Q: How does a small helical protein grip a surface that mixes aromatic rings, charged side chains and exposed backbone? The target is a DUF4304 domain-containing protein from Clostridia, and the binder is a 65-residue minibinder.

Target sequence: MTKRNLKLIFEEIAFEYGFKKHRYMYIKEYDKFLFKISLQNILESNEYRFNCYFLIKAMNTKISLDSFLTADITGHEKFITDNGELEIIKLQDYTEEELSKIIRNSIDKLMQIIETGGITGYLKAKPEMISTIPMRSKEYLEREKVIERQIS

Starting binder: MTKKERNDLADDLWYIKQGLEYEIQELQYQVDEKPDGYVEEKKEIIKILYKLVAAIQKEINKLLS

Predicted structure:
Amino acid sequence: MTKRNLKLIFEEIAFEYGFKKHRYMYIKEYDKFLFKISLQNILESNEYRFNCYFLIKAMNTKISLDSFLTADITGHEKFITDNGELEIIKLQDYTEEELSKIIRNSIDKLMQIIETGGITGYLKAKPEMISTIPMRSKEYLEREKVIERQIS
Amino acid sequence: MTKKERNDLADDLWYIKQGLEYEIQELQYQVDEKPDGYVEEKKEIIKILYKLVAAIQKEINKLLS
Repeated sequence: MTKRNLKLIFEEIAFEYGFKKHRYMYIKEYDKFLFKISLQNILESNEYRFNCYFLIKAMNTKISLDSFLTADITGHEKFITDNGELEIIKLQDYTEEELSKIIRNSIDKLMQIIETGGITGYLKAKPEMISTIPMRSKEYLEREKVIERQIS
Repeated sequence: MTKKERNDLADDLWYIKQGLEYEIQELQYQVDEKPDGYVEEKKEIIKILYKLVAAIQKEINKLLS
């Protein structure tokens, strides 16, 4: 399995979900946000991370795909393997067929969350992420009742 | 610093960190998919950027502690 073939598998599955490619990211527009995903190779390794990003339209009145601000919420997703969920996968541990299954299962799980609940669903599934996002995003989400007001 | 000043600085650093993370992924894409005569230089830049990202995250954590 080559690094290029893994990227093509990821791209094919993203396209099935209606994402559009922009450089190394795959972007799908929703009513209130842009949702982005990427497969990140760790430098000089055969190791990969699965990332997602939300760009909130109400916080960014002039949205551009080339804008300096690429996200208001970022996340590191887990790969779903037969042996459990992993934040990092290694190419040499899997066959091409296994990697294709892992990538599909991982994107399927994430998209089930996003398609049913958007940002609210994501943060309910990963409440620990609330402490890692910037204060401006947290304040917006509190005003919109996406998360409970936190003591400052 | 006041709490507001710490939060504002942490947000600024978060934004800078995200920009560096974008550059890391872009350079890694170029190294992997479009190798040119600058591959080794790009790899060295990526190593430096990872160190900066880690240092910035450490400062964000201190500001919010």

A: It has to cover the nonpolar patches while giving partners to any polar groups it takes out of water. Every structure and outcome here comes from computation, with no measurement behind it. Each candidate is compared with the reference, the best design so far, which at first is the starting binder.

Q: What does D11→F do in the binder's first helix?

A: D11 rests against target P134 and M135 and hydrogen-bonds to the backbone of M135 and R136. With phenylalanine, the modelled interaction gets much weaker. No reliable pose emerges, plausibly because the ring cannot accept those hydrogen bonds.

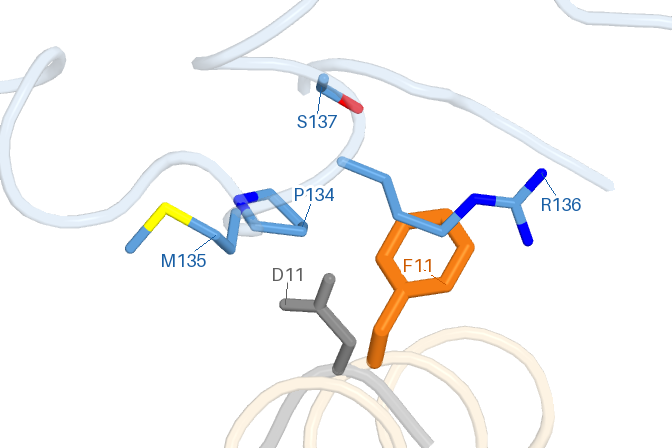
D11→F near target P134, M135, R136 and S137, with the old side chain gray, the new one orange and target residues blue. These views use one predicted model apiece and draw its polar contacts as dashes; the text follows the consensus of the predictions, so the two can differ.

Q: And D11→W + Y22→V + E26→F?

A: Besides D11, this replaces first-helix Y22, which lies against target Y24, and E26, which forms a salt bridge with target R23. The candidate is predicted to bind far more weakly. Its placement is uncertain, and although losing D11 could suffice, the changes cannot be separated.

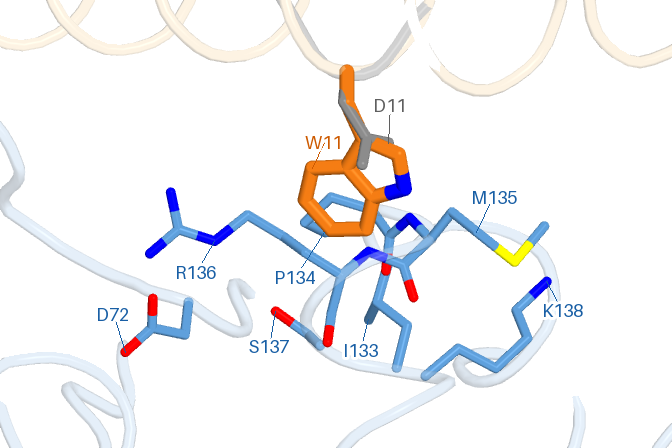
D11→W near target D72 and I133 through K138, with the candidate laid onto the reference pose.

Q: What about Y15→E?

A: Y15, on the first helix, has no consistent target contact. The modelled interaction gets weaker. E15 pairs with target R136 and binder Q28 meets target N41, but binder W14 loses its hydrogen bond to the target's T132 backbone. An exposed salt bridge may be too little to repay removing the ring.

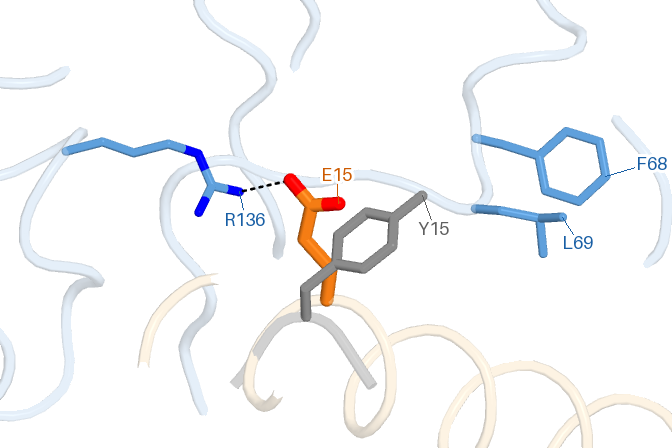
Y15→E with target F68, L69 and R136.

Q: How does D11→N fare?

A: This swaps the carboxylate that bonds to the target's M135 and R136 backbone for an amide. Predicted binding is far weaker, with no dependable pose. Asparagine is nearly the same size, so the site probably needs the charge, or oxygen acceptors on both branches of the side chain.

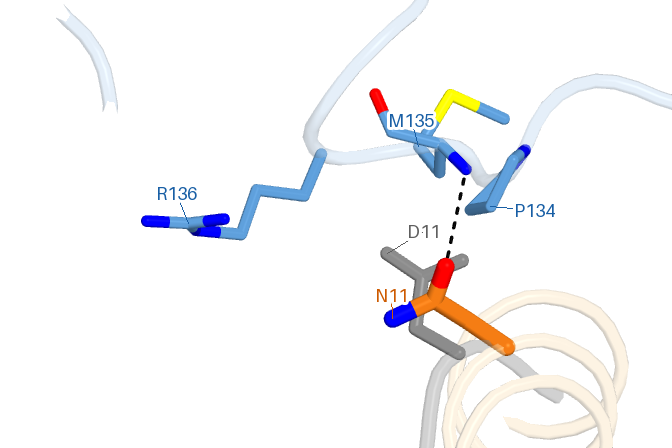
D11→N beside target P134, M135 and R136.

Q: What happens with Y15→M?

A: Replacing this tyrosine, which lacks a steady partner, leaves predicted binding about the same. M15 touches target L69, while binder W14 loses its bond to target T132. The gain and loss may cancel.

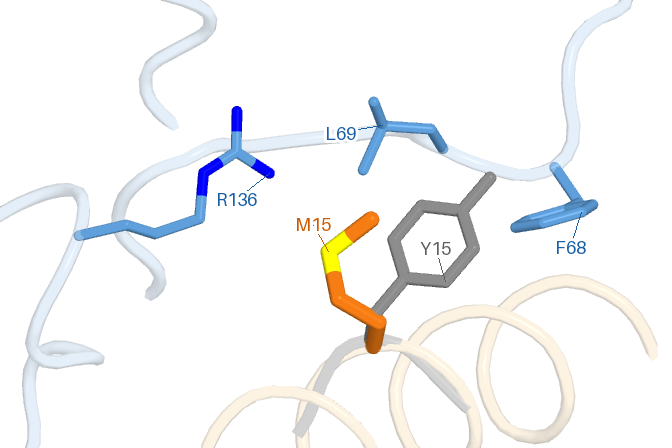
Y15→M with target F68, L69 and R136.

Q: And D11→L?

A: Leucine replaces the aspartate at the target's P134 to R136 stretch, and the modelled interaction gets much weaker. There is no trustworthy pose to inspect, but a branched shape without polar atoms appears insufficient.

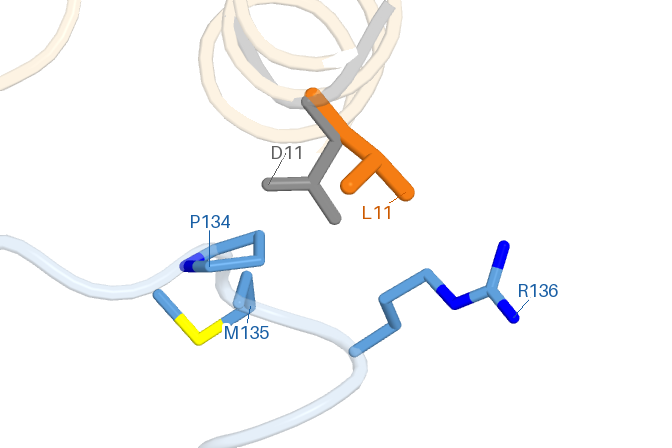
D11→L laid onto the reference pose, beside target P134, M135 and R136.

Q: What does N7→F do?

A: N7, early in the first helix, only grazes target M135. Predicted binding is essentially unchanged. F7 does settle against M135, so extra nonpolar contact here seems to be worth little.

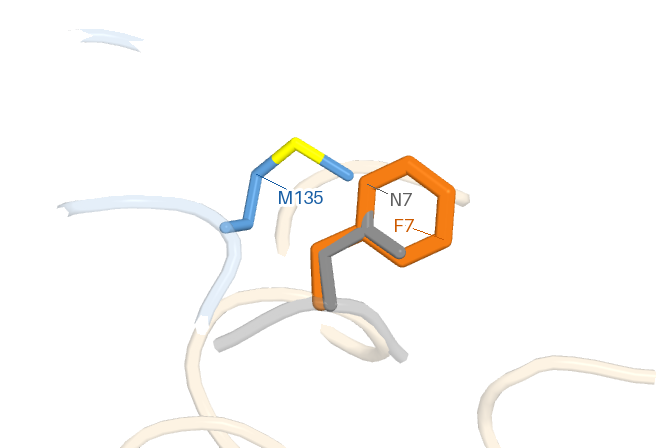
N7→F next to target M135.

Q: What about D11→A?

A: This trims the side chain that bonds to target M135 and R136 to a methyl group. The candidate is predicted to bind much more weakly and cannot be placed reliably. Since a small residue suffers too, lost carboxylate chemistry explains the D11 series better than crowding does.

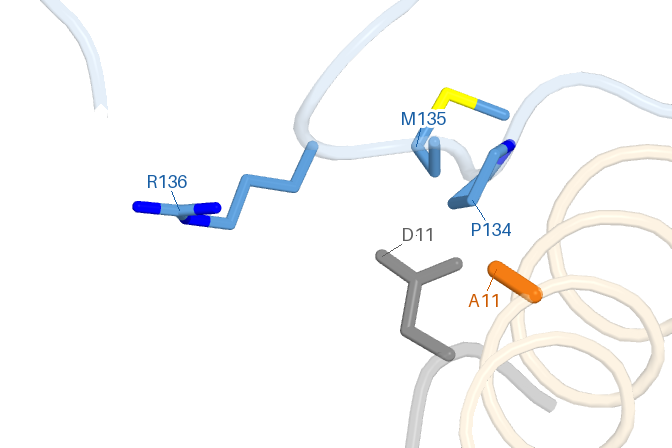
D11→A beside target P134, M135 and R136.

Q: How does Q25→I + K43→H + I46→S compare?

A: First-helix Q25 contacts target Y24 and Q40 and hydrogen-bonds to S38 and Y53. On the second helix, K43 touches target L43 and E44, and I46 touches L43. The modelled interaction holds about level. I25 and H43 keep the packing, though the Q25 hydrogen bonds go and S46 scarcely reaches L43. Those lost contacts may be dispensable, or the changes may offset one another.

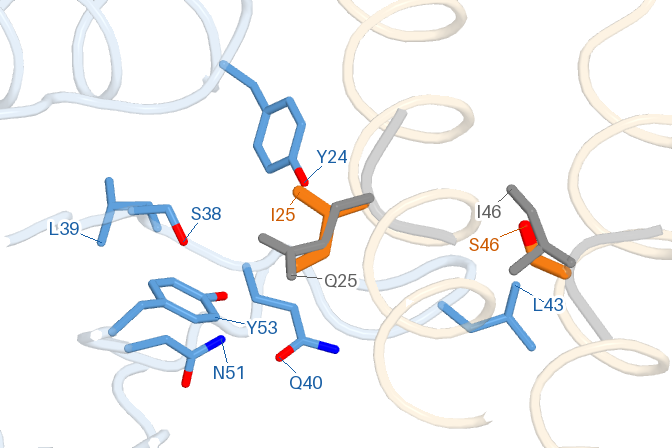
Q25→I and I46→S with target Y24, S38, Q40, L43 and Y53.

Q: And Y15→Q?

A: Y15 has no regular partner in the reference. With glutamine, the binder is predicted to bind more weakly. Q15 finds no partner either. Binder Q28 gains target N41, but W14 and Q25 lose their bonds to target T132 and S38, respectively. Methionine also loses the W14 bond without a penalty, so position 15 may simply prefer a large, mostly nonpolar side chain.

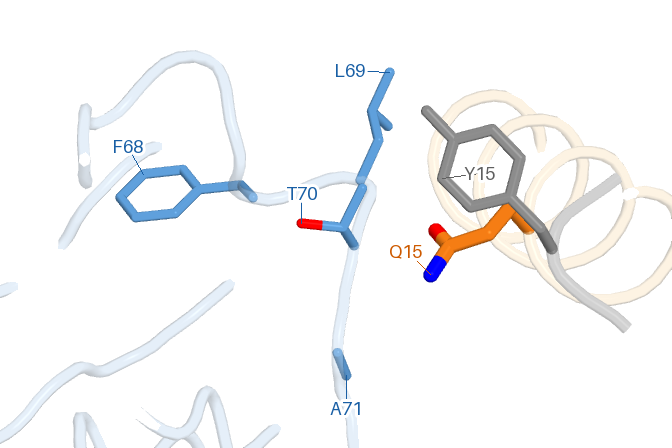
Y15→Q with target F68, L69, T70 and A71.

Q: What comes of K43→Q?

A: Binder K43 lies against target L43 and E44. Predicted binding stays much as it is. Q43 retains only E44, while binder Q28 touches and hydrogen-bonds to target N41. The lysine's charge appears unnecessary.

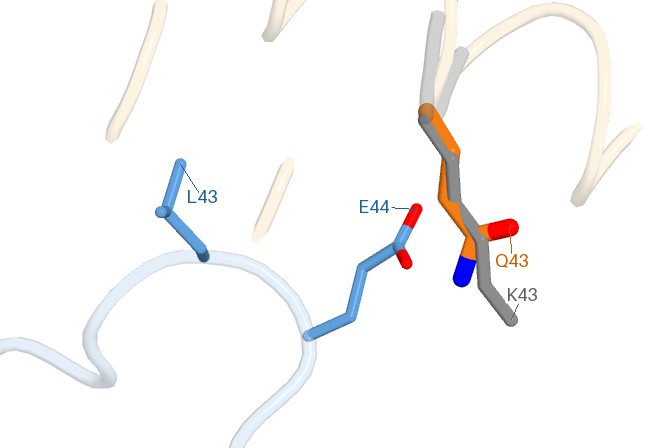
K43→Q beside target L43 and E44.

Q: What about Y22→F?

A: Y22 leans on target Y24. Without its hydroxyl, the modelled interaction gets stronger, and this candidate replaces the starting binder as the reference. F22 nestles among target M25, Y53, L69 and T70, and its backbone hydrogen-bonds to Y24. Binder Q28 also meets target N41. The ring probably enters this largely nonpolar patch more easily with no hydroxyl to strip of water.

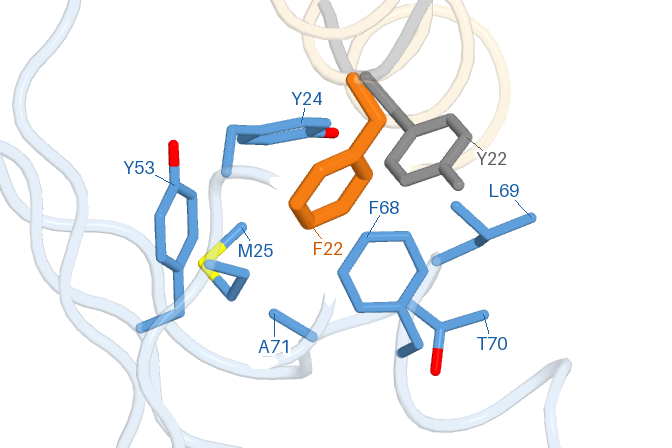
Y22→F among target Y24, M25, Y53, L69 and T70.

Q: How does D11→G + Q28→Y + K47→M fare?

A: D11 holds the target backbone at M135 and R136, first-helix Q28 touches target N41, and second-helix K47 touches target L43. Predicted binding is far weaker. G11 hardly reaches R136, Y28 contacts L43 and bonds to the target's E44 backbone, and M47 keeps L43. Binder W14, F22 and Q25 lose hydrogen bonds, though other contacts form. Given the single changes at D11, its removal is the likeliest cause.

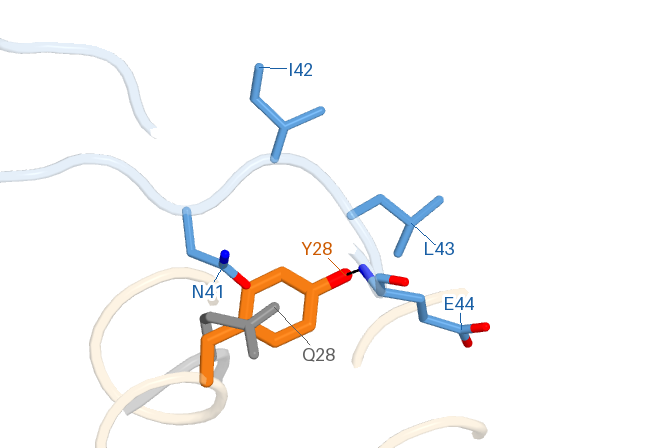
Q28→Y with target N41, I42, L43 and E44.

Q: And K34→E?

A: K34 sits in the loop between the binder's helices, without a lasting target contact. The candidate is predicted to bind more tightly and becomes the reference, keeping F22. E34 forms a salt bridge with target R23, and binder E26 now also packs against that arginine, while Q28 leaves target N41. Reversing the charge probably turns an unfavorable neighbor of R23 into a partner.

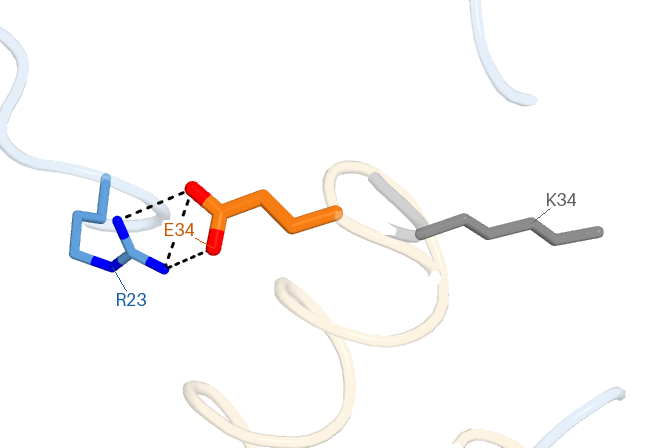
K34→E near target R23, with the old binder laid onto the new pose.

Q: What does E26→F do alone?

A: E26 lies along target R23 and pairs with its charge. The modelled interaction gets weaker. F26 contacts target R23 and Y24, and binder D11 adds packing against target R136. However, binder Y29 loses its packing with R23, E34 its salt bridge, and Y50 its hydrogen bond to target Q40. A ring seems a poor substitute for charge pairing here.

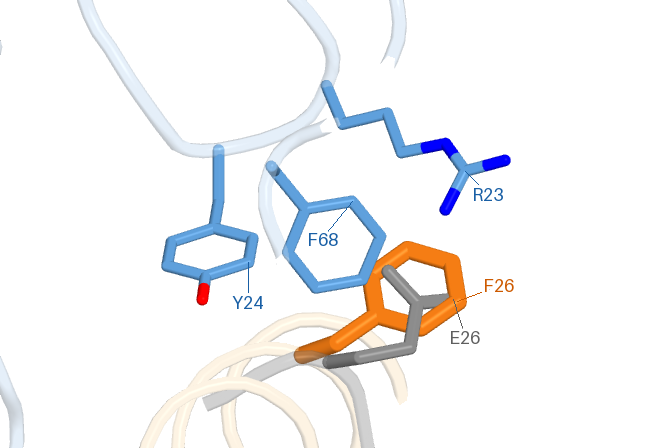
E26→F with target R23, Y24 and F68.

Q: What about L9→I + Q18→L + L20→A?

A: All are on the first helix. Q18 touches target A71, while L9 and L20 have no stable target contact. This candidate is predicted to bind more tightly, and all three changes pass into the reference. L18 reaches target Y53, T70 and A71, whereas I9 and A20 stay off the interface. Broader nonpolar packing is a plausible reason, but no candidate isolates L18.

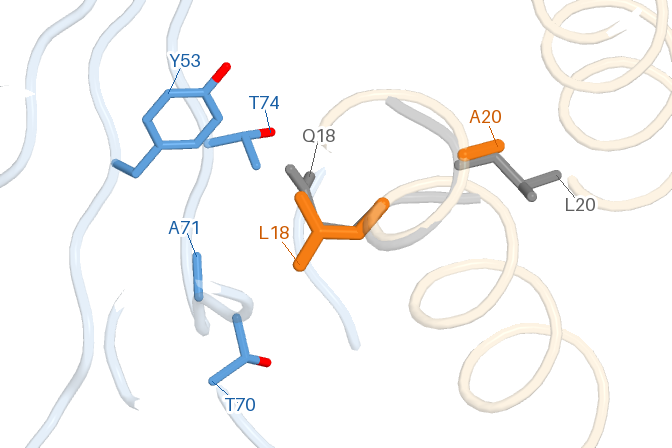
Q18→L and L20→A with target Y53, T70, A71 and T74.

Q: How does L18→Y + Q30→M + E34→M compare?

A: L18 sits against target Y53, T70 and A71, Q30 brushes target R23, and E34 pairs with R23. The modelled interaction gets much weaker. Y18 adds target L69 and T74, but neither methionine finds a steady partner. Binder W14 loses target D72, and F22 loses target Y53 and its bond to Y24. Crowding by tyrosine and the missing salt bridge may both contribute.

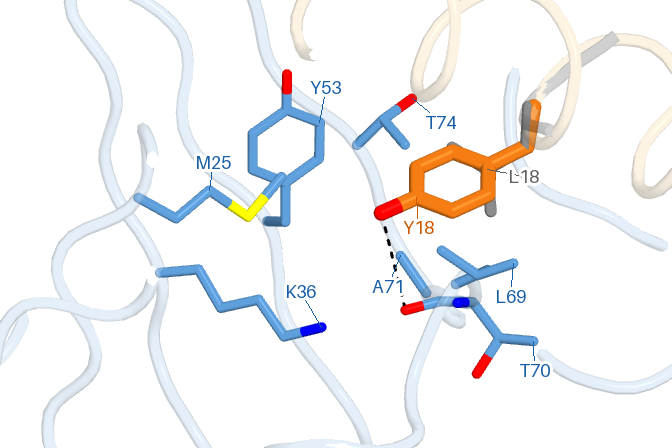
L18→Y among target Y53, L69, T70, A71 and T74.

Q: And D11→E + Y15→V + E34→D?

A: D11 has its usual packing and backbone bonds, and E34 pairs with target R23. In this reference, Y15 hydrogen-bonds to target D72 and rests on P134 and R136. The candidate is predicted to bind far more weakly. E11 keeps the backbone bonds but not the packing, and V15 and D34 make no steady contact. Binder W14 loses target A71 and T132, and L18 loses target Y53. Both acids keep their charge, so reach may matter, though valine could share the blame.

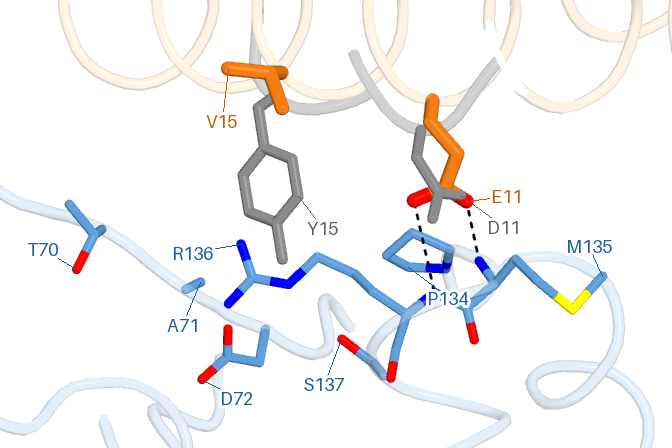
D11→E and Y15→V with target A71, D72, P134, M135 and R136.

Q: Which design comes out best overall?

A: The one carrying L9→I + Q18→L + L20→A + Y22→F + K34→E. It is predicted to bind far more tightly than the starting binder, with a confidently modelled interface.

Final binder: MTKKERNDIADDLWYIKLGAEFEIQELQYQVDEEPDGYVEEKKEIIKILYKLVAAIQKEINKLLS

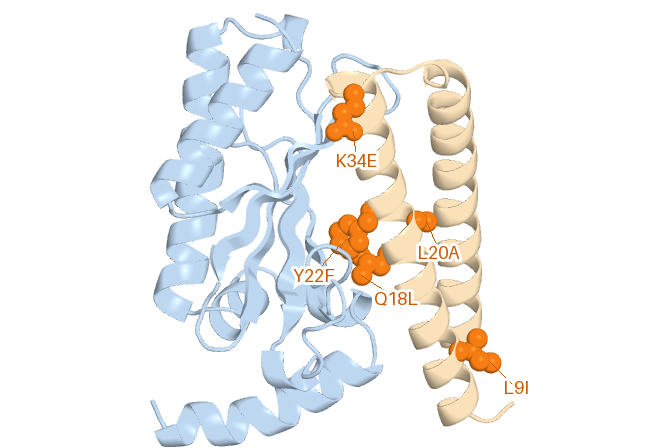
The final complex, with the target pale blue, the binder pale orange and side chains that differ from the start as orange spheres.

Q: What does this target want from a binder?

A: The predictions favor an interface carried mainly by the first helix. Their clearest preference is aspartate at binder position 11, facing the target backbone at M135 and R136. Nearby, binder W14 and Y15 lay large rings around target D72 and P134. Phenylalanine at 22 suits the patch of target M25, Y53, L69 and T70, probably helped by leucine at 18. Glutamates at 26 and 34 complement target R23, and in the final model binder D32 and E33 also pair with target K7, and E33 with R4. Binder positions 7, 25, 43 and 46 appear more tolerant.

The predictions argue against replacing D11, even with asparagine, against glutamate or glutamine at 15, and against trading away the acids around target R23. They prefer no hydroxyl on the ring at 22 and, less certainly, no bulky ring at 18. Extra contacts seem to help little when they displace existing ones.